# Editing a nanobody against a fungal GFA domain

The target is a GFA domain-containing protein from Phanerochaete sordida: MSSQTDTPTETRQYNGACHCGKFKYTFPHAPFDNGETEVYSCNCSSCTASGLLPLRVPAKDFTFTAGTLDGLTRYTWNTGKYVHHFCPVCGTETVLTYDDNVTVNARTVAGLDLEKLKLKKFDGANLL

The starting binder is a 112-residue nanobody: EVQLVESGGGLVQAGGSLRLSCVASGIDVEDLLIAWYRQPPGNERDWVATIFSTSTSYADSVKGRFTVSRDNAKNTLYLQMNSLEPEDTATYYCWDFMLQIWGQGTLVTVSS

Residues are numbered sequentially along each chain, not by an antibody scheme. The site combines strand residues of the target, including Tyr40, Pro54, His84, Leu96, Tyr98 and Phe122, with loops bearing Asn78, Thr79, Lys81, Tyr82 and Leu127. All three of the nanobody's binding loops, or CDRs, reached it.

Nothing was measured in a lab: every structure and outcome here is a computer prediction. Each design was made from the best so far, the parent sequence, and compared with it.

## Design 1: D31R/L33Y/A35V

In CDR1, Asp31 lay against the target's Lys81, Leu33 against its Phe122 and Leu127, and Ala35 against Phe122. With these edits, predicted binding was much weaker. Tyr33 hydrogen-bonded to the target's Asn78 but left Phe122 and Leu127, and Arg31 put a positive charge beside Lys81. Either could have hurt.

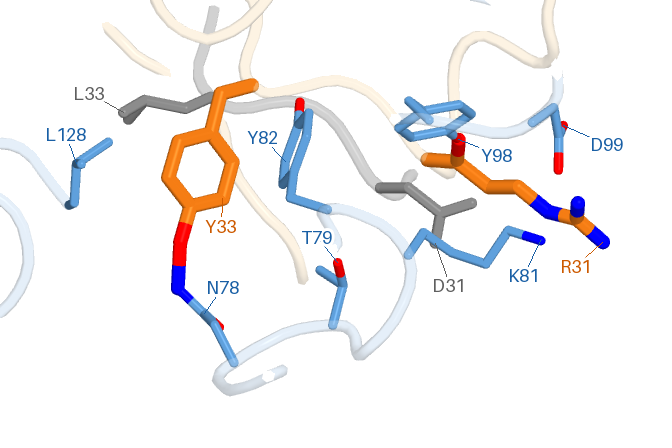
L33Y and D31R near the target's Asn78, Lys81 and Tyr82, with old side chains gray, new ones orange and target residues blue. These views use one predicted model apiece and draw its polar contacts as dashes; only those that persist from model to model count as bonds in the text.

## Design 2: L33F/F52Y/T56I

Leu33 was edited alongside two CDR2 residues: Phe52, which touched the target's Asn78, Thr79 and Leu127, and Thr56, which grazed Leu127. Predicted binding was stronger, and this became the parent sequence. Phe33 kept leucine's contacts and added packing against the target's Cys42 and Tyr82. Tyr52 met Asn78 and Tyr82, while Ile56 stayed peripheral. A ring plausibly filled the greasy space at 33 better, though no edit was isolated.

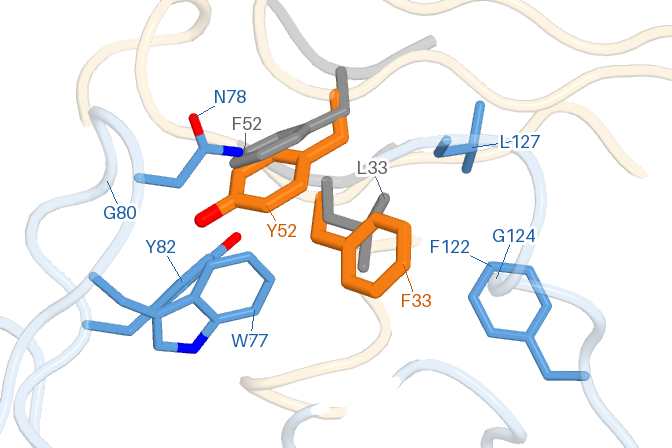
L33F and F52Y among the target's Asn78, Tyr82, Phe122 and Leu127.

## Design 3: D31W

Asp31 now touched the target's Lys81 and hydrogen-bonded to its Tyr98. Tryptophan was predicted to weaken binding sharply. It reached Thr79 and made a backbone hydrogen bond to Tyr82, but lost the bond to Tyr98. This polar edge probably suits a small acid better than a bulky ring.

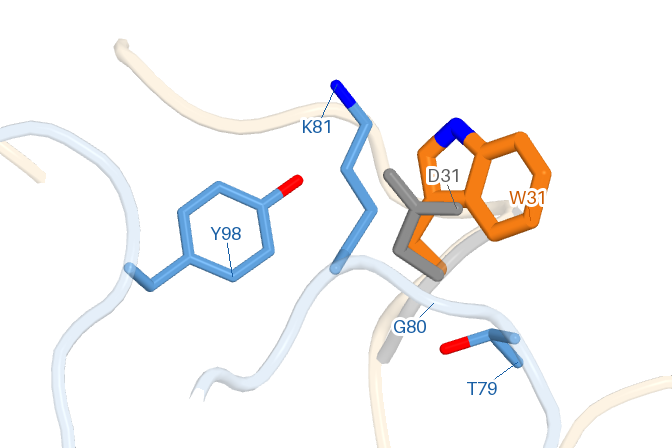
D31W beside the target's Thr79, Lys81 and Tyr98.

## Design 4: M98F

Met98 in CDR3 sat among the target's Tyr82, His84 and Leu96, its backbone bonded to Thr103. Phenylalanine strengthened predicted binding and was carried forward. It kept those contacts and also reached Cys47, Leu52 and Leu128, suggesting that a flat, rigid ring filled the pocket more completely.

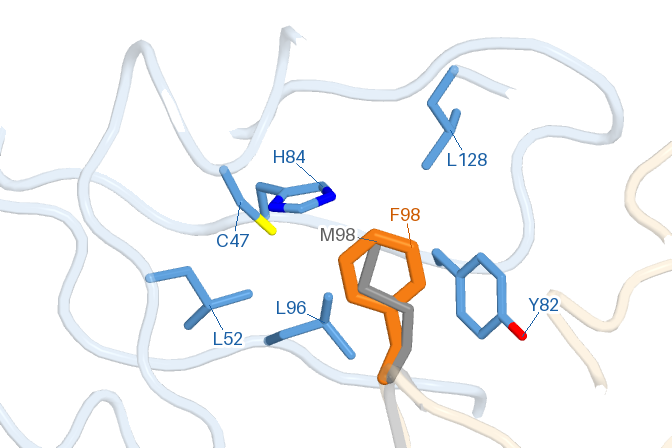
M98F among the target's Leu52, Tyr82, His84 and Leu96.

## Design 5: F98I

Isoleucine replaced the new Phe98, which spanned that pocket from the target's Tyr82 to its Leu52. Predicted binding fell steeply. Ile98 touched only Tyr82 and Leu96 and lost the bond to Thr103, while the binder's Phe33 and Tyr52 came off Tyr82. Hydrophobicity without reach was apparently insufficient.

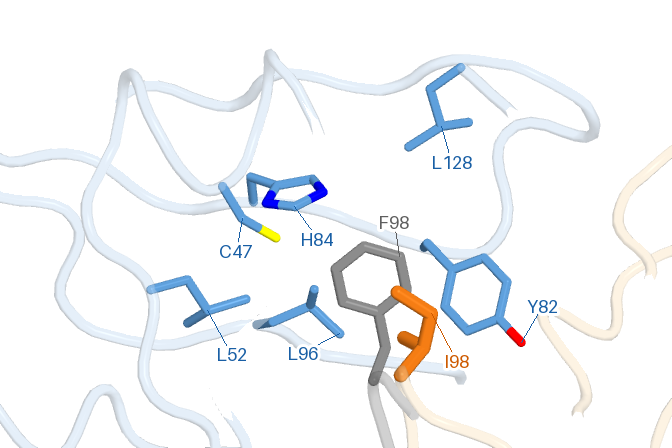
F98I with the target's Leu52, Tyr82, His84 and Leu96.

## Design 6: A35I

The binder's Ala35 rested its methyl group on the target's Phe122. Binding was predicted to be far weaker with isoleucine. Ile35 still touched only Phe122, while the binder's Asp28 and Asp31 lost hydrogen bonds to the target's Tyr98 and Thr79, respectively. The added bulk may have nudged CDR1 out of place.

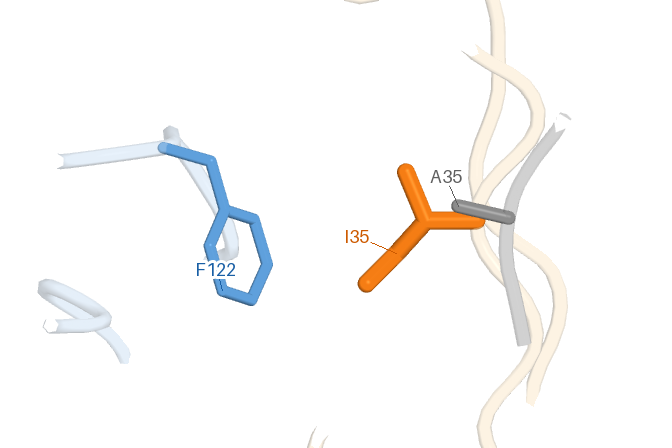
A35I next to the target's Phe122.

## Design 7: F98T

The binder's Phe98, in its pocket by the target's His84 and Leu96, became threonine. This greatly weakened predicted binding. Thr98 kept the backbone bond to Thr103 but, like isoleucine, packed against only Tyr82 and Leu96. Both short, branched side chains probably left the pocket underfilled.

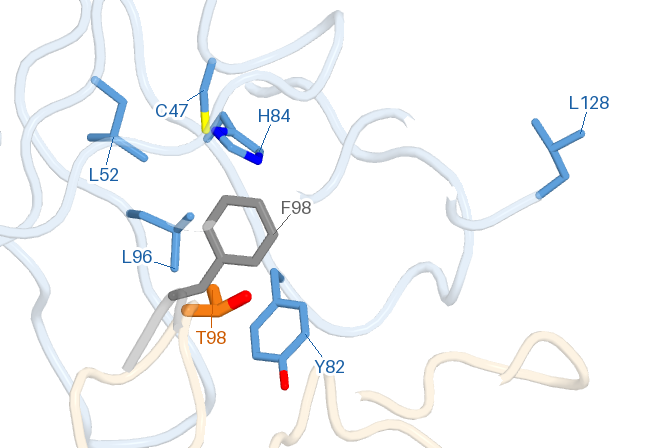
F98T with the target's Tyr82, His84 and Leu96.

## Design 8: I27V/S55R/I56R

Ile27 in CDR1 touched the target's Tyr98; in CDR2, Ser55 touched its Leu127 and Ile56 only brushed it. Together the edits were predicted to strengthen binding, giving a new parent sequence. Arg55 kept the Leu127 contact and hydrogen-bonded to the backbone of the target's Asn126, while the binder's Val27 and Arg56 behaved like their predecessors. Arginine's reach at 55 is a plausible cause, but was not tested alone.

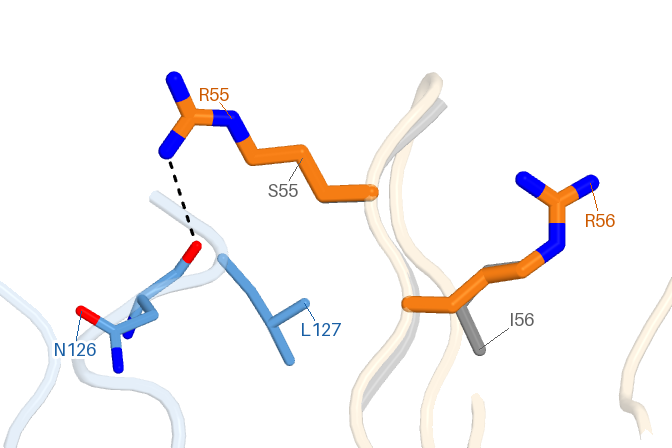
S55R and I56R by the target's Asn126 and Leu127.

## Design 9: F33W

Phe33 lay among the target's Cys42, Tyr82, Phe122, Leu127 and Leu128, with a backbone bond to Tyr82. Tryptophan made predicted binding much weaker. It reached Cys44 and Gly124 but lost Tyr82 entirely, as did the binder's Leu32. The larger ring seems to have displaced the loop from that tyrosine.

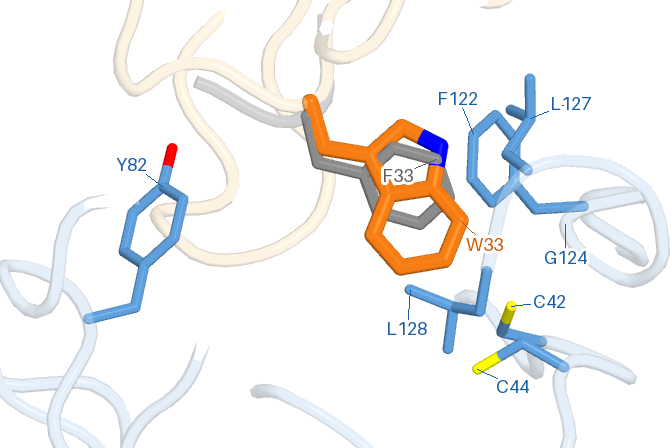
F33W among the target's Cys44, Tyr82, Phe122 and Leu127.

## Design 10: Q100Y

Gln100 in CDR3 leaned on the target's Pro54. With tyrosine, predicted binding dropped sharply. The complex could not be modelled reliably, so contacts offer no explanation.

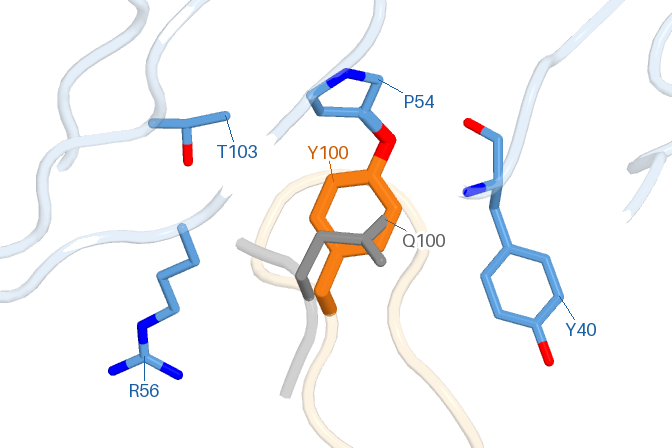
Q100Y near the target's Tyr40, Pro54 and Arg56.

## Design 11: A35L/R55L/R56V

The binder's Ala35 touched the target's Phe122, its Arg55 bonded to Asn126, and its Arg56 skimmed Leu127. The combination was predicted to bind far more weakly. Leu55 still touched Leu127, but its side chain could not hydrogen-bond. Leu35 stayed on Phe122 while the binder's Thr50 lost it, so crowding may also have contributed.

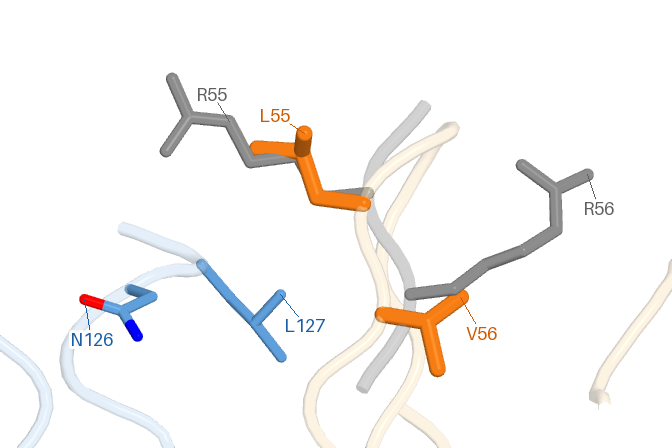
R55L and R56V beside the target's Asn126 and Leu127.

## Design 12: F98W

In this parent sequence, Phe98 contacted the target's Leu52, Tyr82, His84 and Leu96. Predicted binding was weaker with tryptophan, though the loss was smaller than with isoleucine or threonine. Trp98 added Cys47, Trp77 and Leu128, but the binder's Leu32 and Phe33 lost Tyr82. Extra contacts in the pocket apparently came at CDR1's expense.

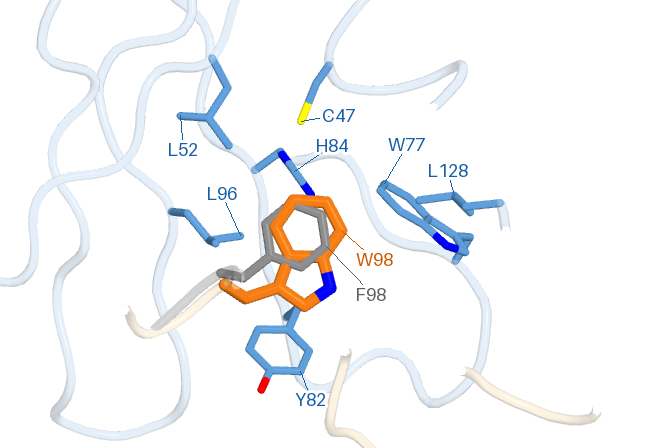
F98W among the target's Trp77, Tyr82, His84 and Leu96.

## Design 13: T50Y/D96L/I101D

Thr50 in CDR2 touched the target's Phe122 and Leu127. In CDR3, Asp96 hydrogen-bonded to the target's Tyr82, and Ile101 lay against its Arg56. Editing all three left predicted binding much weaker. No dependable arrangement of the chains emerged, leaving the cause open, although leucine cannot make aspartate's side-chain hydrogen bond.

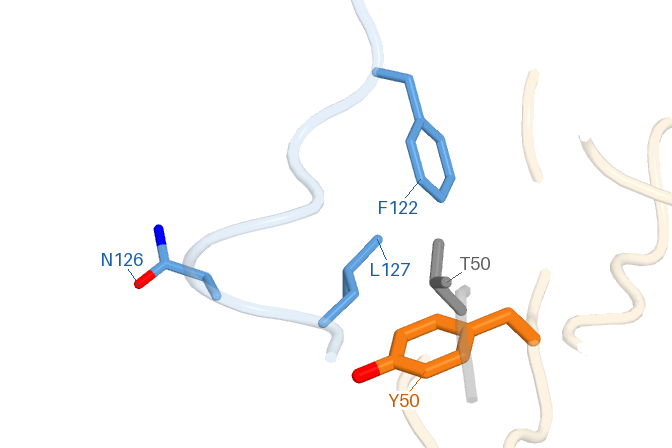
T50Y near the target's Phe122, Asn126 and Leu127.

## Design 14: R56L/F97L/F98G

The binder's Arg56 was peripheral, Phe98 occupied its pocket, and Phe97 contacted the target's Tyr40, Cys42, Cys47, Pro54 and Phe122. These edits were predicted to weaken binding greatly. Leu97 retained only Cys42 and Phe122, Gly98 hardly met the target, and Leu56 made no lasting contact. Removing both rings probably hollowed out the interface.

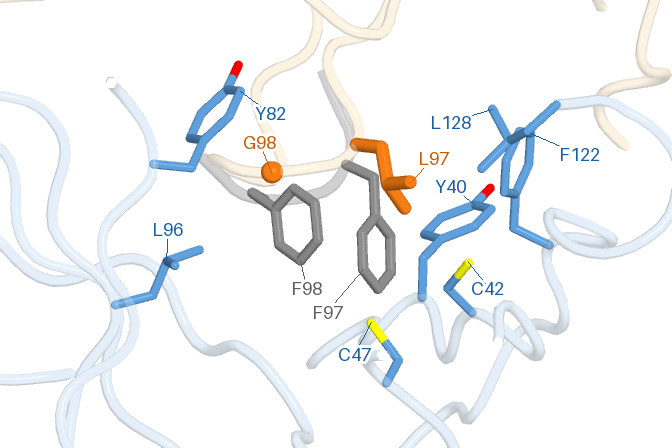
F98G and F97L with the target's Tyr40, Cys42, Tyr82 and Phe122.

## Design 15: E30R/A35G/F97L

Glu30 in CDR1 grazed the target's Asn78 and Thr79, while Ala35 and Phe97 shared its Phe122. Predicted binding was far weaker. The modelled complex was too uncertain to interpret, although two edits did trim side chains around the same target ring.

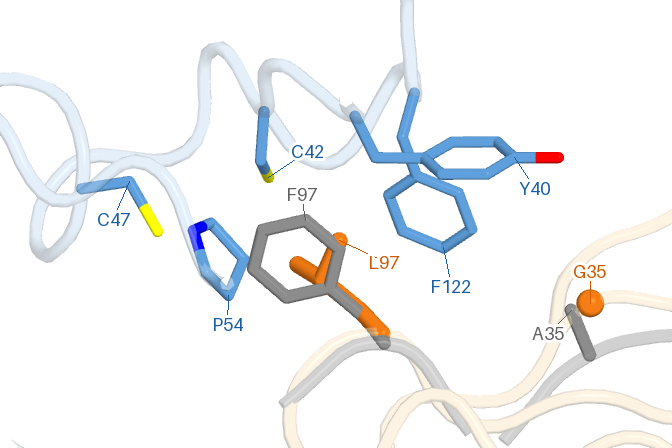
F97L and A35G near the target's Tyr40, Pro54 and Phe122.

## Design 16: W95N/F97Y/I101W

In CDR3, Trp95 and Phe97 both touched the target's Tyr40 and Phe122, and Ile101 touched its Arg56. The edits brought a large drop in predicted binding. Tyr97 hydrogen-bonded to the backbone of Tyr40 and Cys42, and Trp101 stayed on Arg56, but Asn95 held no stable contact. The new bonds may not have repaid the loss of Trp95's broad ring.

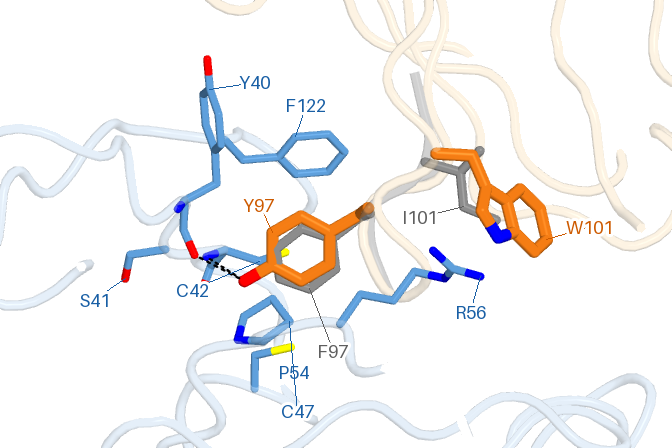
F97Y and I101W with the target's Tyr40, Cys42 and Arg56.

## Design 17: D28N/D31E/L32F

In CDR1, Asp28's backbone bonded to the target's Tyr98, Asp31 bonded to Thr79 and Tyr98, and Leu32 touched Tyr82. Predicted binding weakened substantially. Both Tyr98 bonds survived, but Glu31 lost Thr79, Phe32 scarcely reached Tyr82, and the binder's Phe33 left Cys42, Phe122 and Leu127. Larger side chains may have shifted the loop.

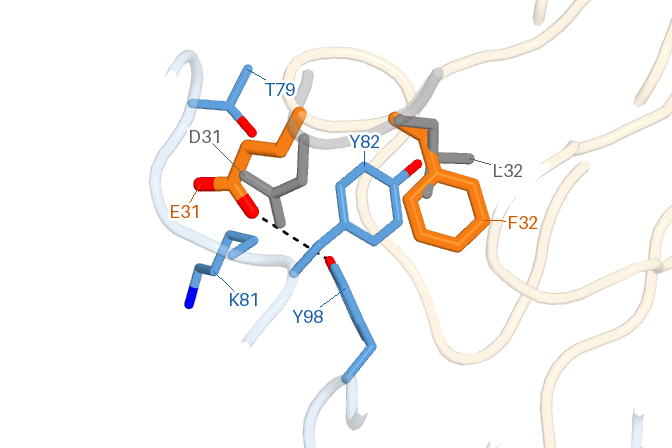
D31E and L32F by the target's Thr79, Lys81, Tyr82 and Tyr98.

## What the predictions favor

Design 8 was the best overall, with a confidently modelled interface and much stronger predicted binding than the start. It carried I27V/L33F/F52Y/S55R/T56R/M98F.

Its sequence is: EVQLVESGGGLVQAGGSLRLSCVASGVDVEDLFIAWYRQPPGNERDWVATIYSTRRSYADSVKGRFTVSRDNAKNTLYLQMNSLEPEDTATYYCWDFFLQIWGQGTLVTVSS

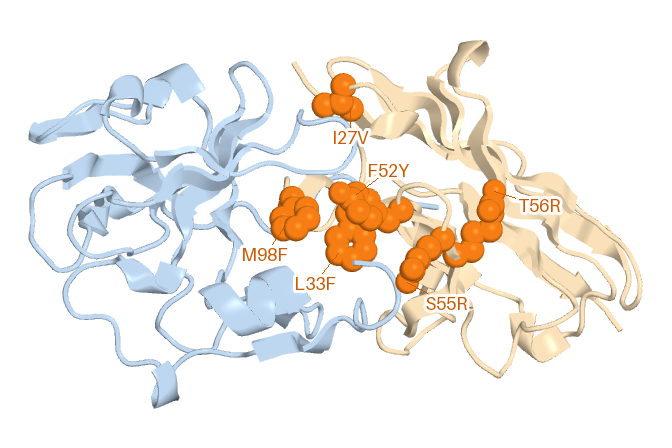
The final complex, with the target pale blue, the binder pale orange and side chains that differ from the start as orange spheres.

The predictions favor an aromatic core of closely fitted rings. The clearest case is binder position 98, where phenylalanine beat methionine, tryptophan, isoleucine and threonine in the pocket by the target's Tyr82, His84 and Leu96. At 33, phenylalanine bridges the target's Tyr82 and Phe122, which tryptophan did not. Trp95 and Phe97 cover the target's Tyr40 and Phe122 and look worth keeping, though they were only edited in combinations.

Around that core, the predictions favor a small alanine at 35 and polar partners at the edges: Asp31 for the target's Thr79 and Tyr98 and, less certainly, Asp96 for Tyr82, Tyr52 for Trp77 and Arg55 for the Asn126 backbone. They argue against extra bulk at binder positions 31, 35 and 100, short side chains at 98, and edits that gain contacts while pulling CDR1 off the target's Tyr82.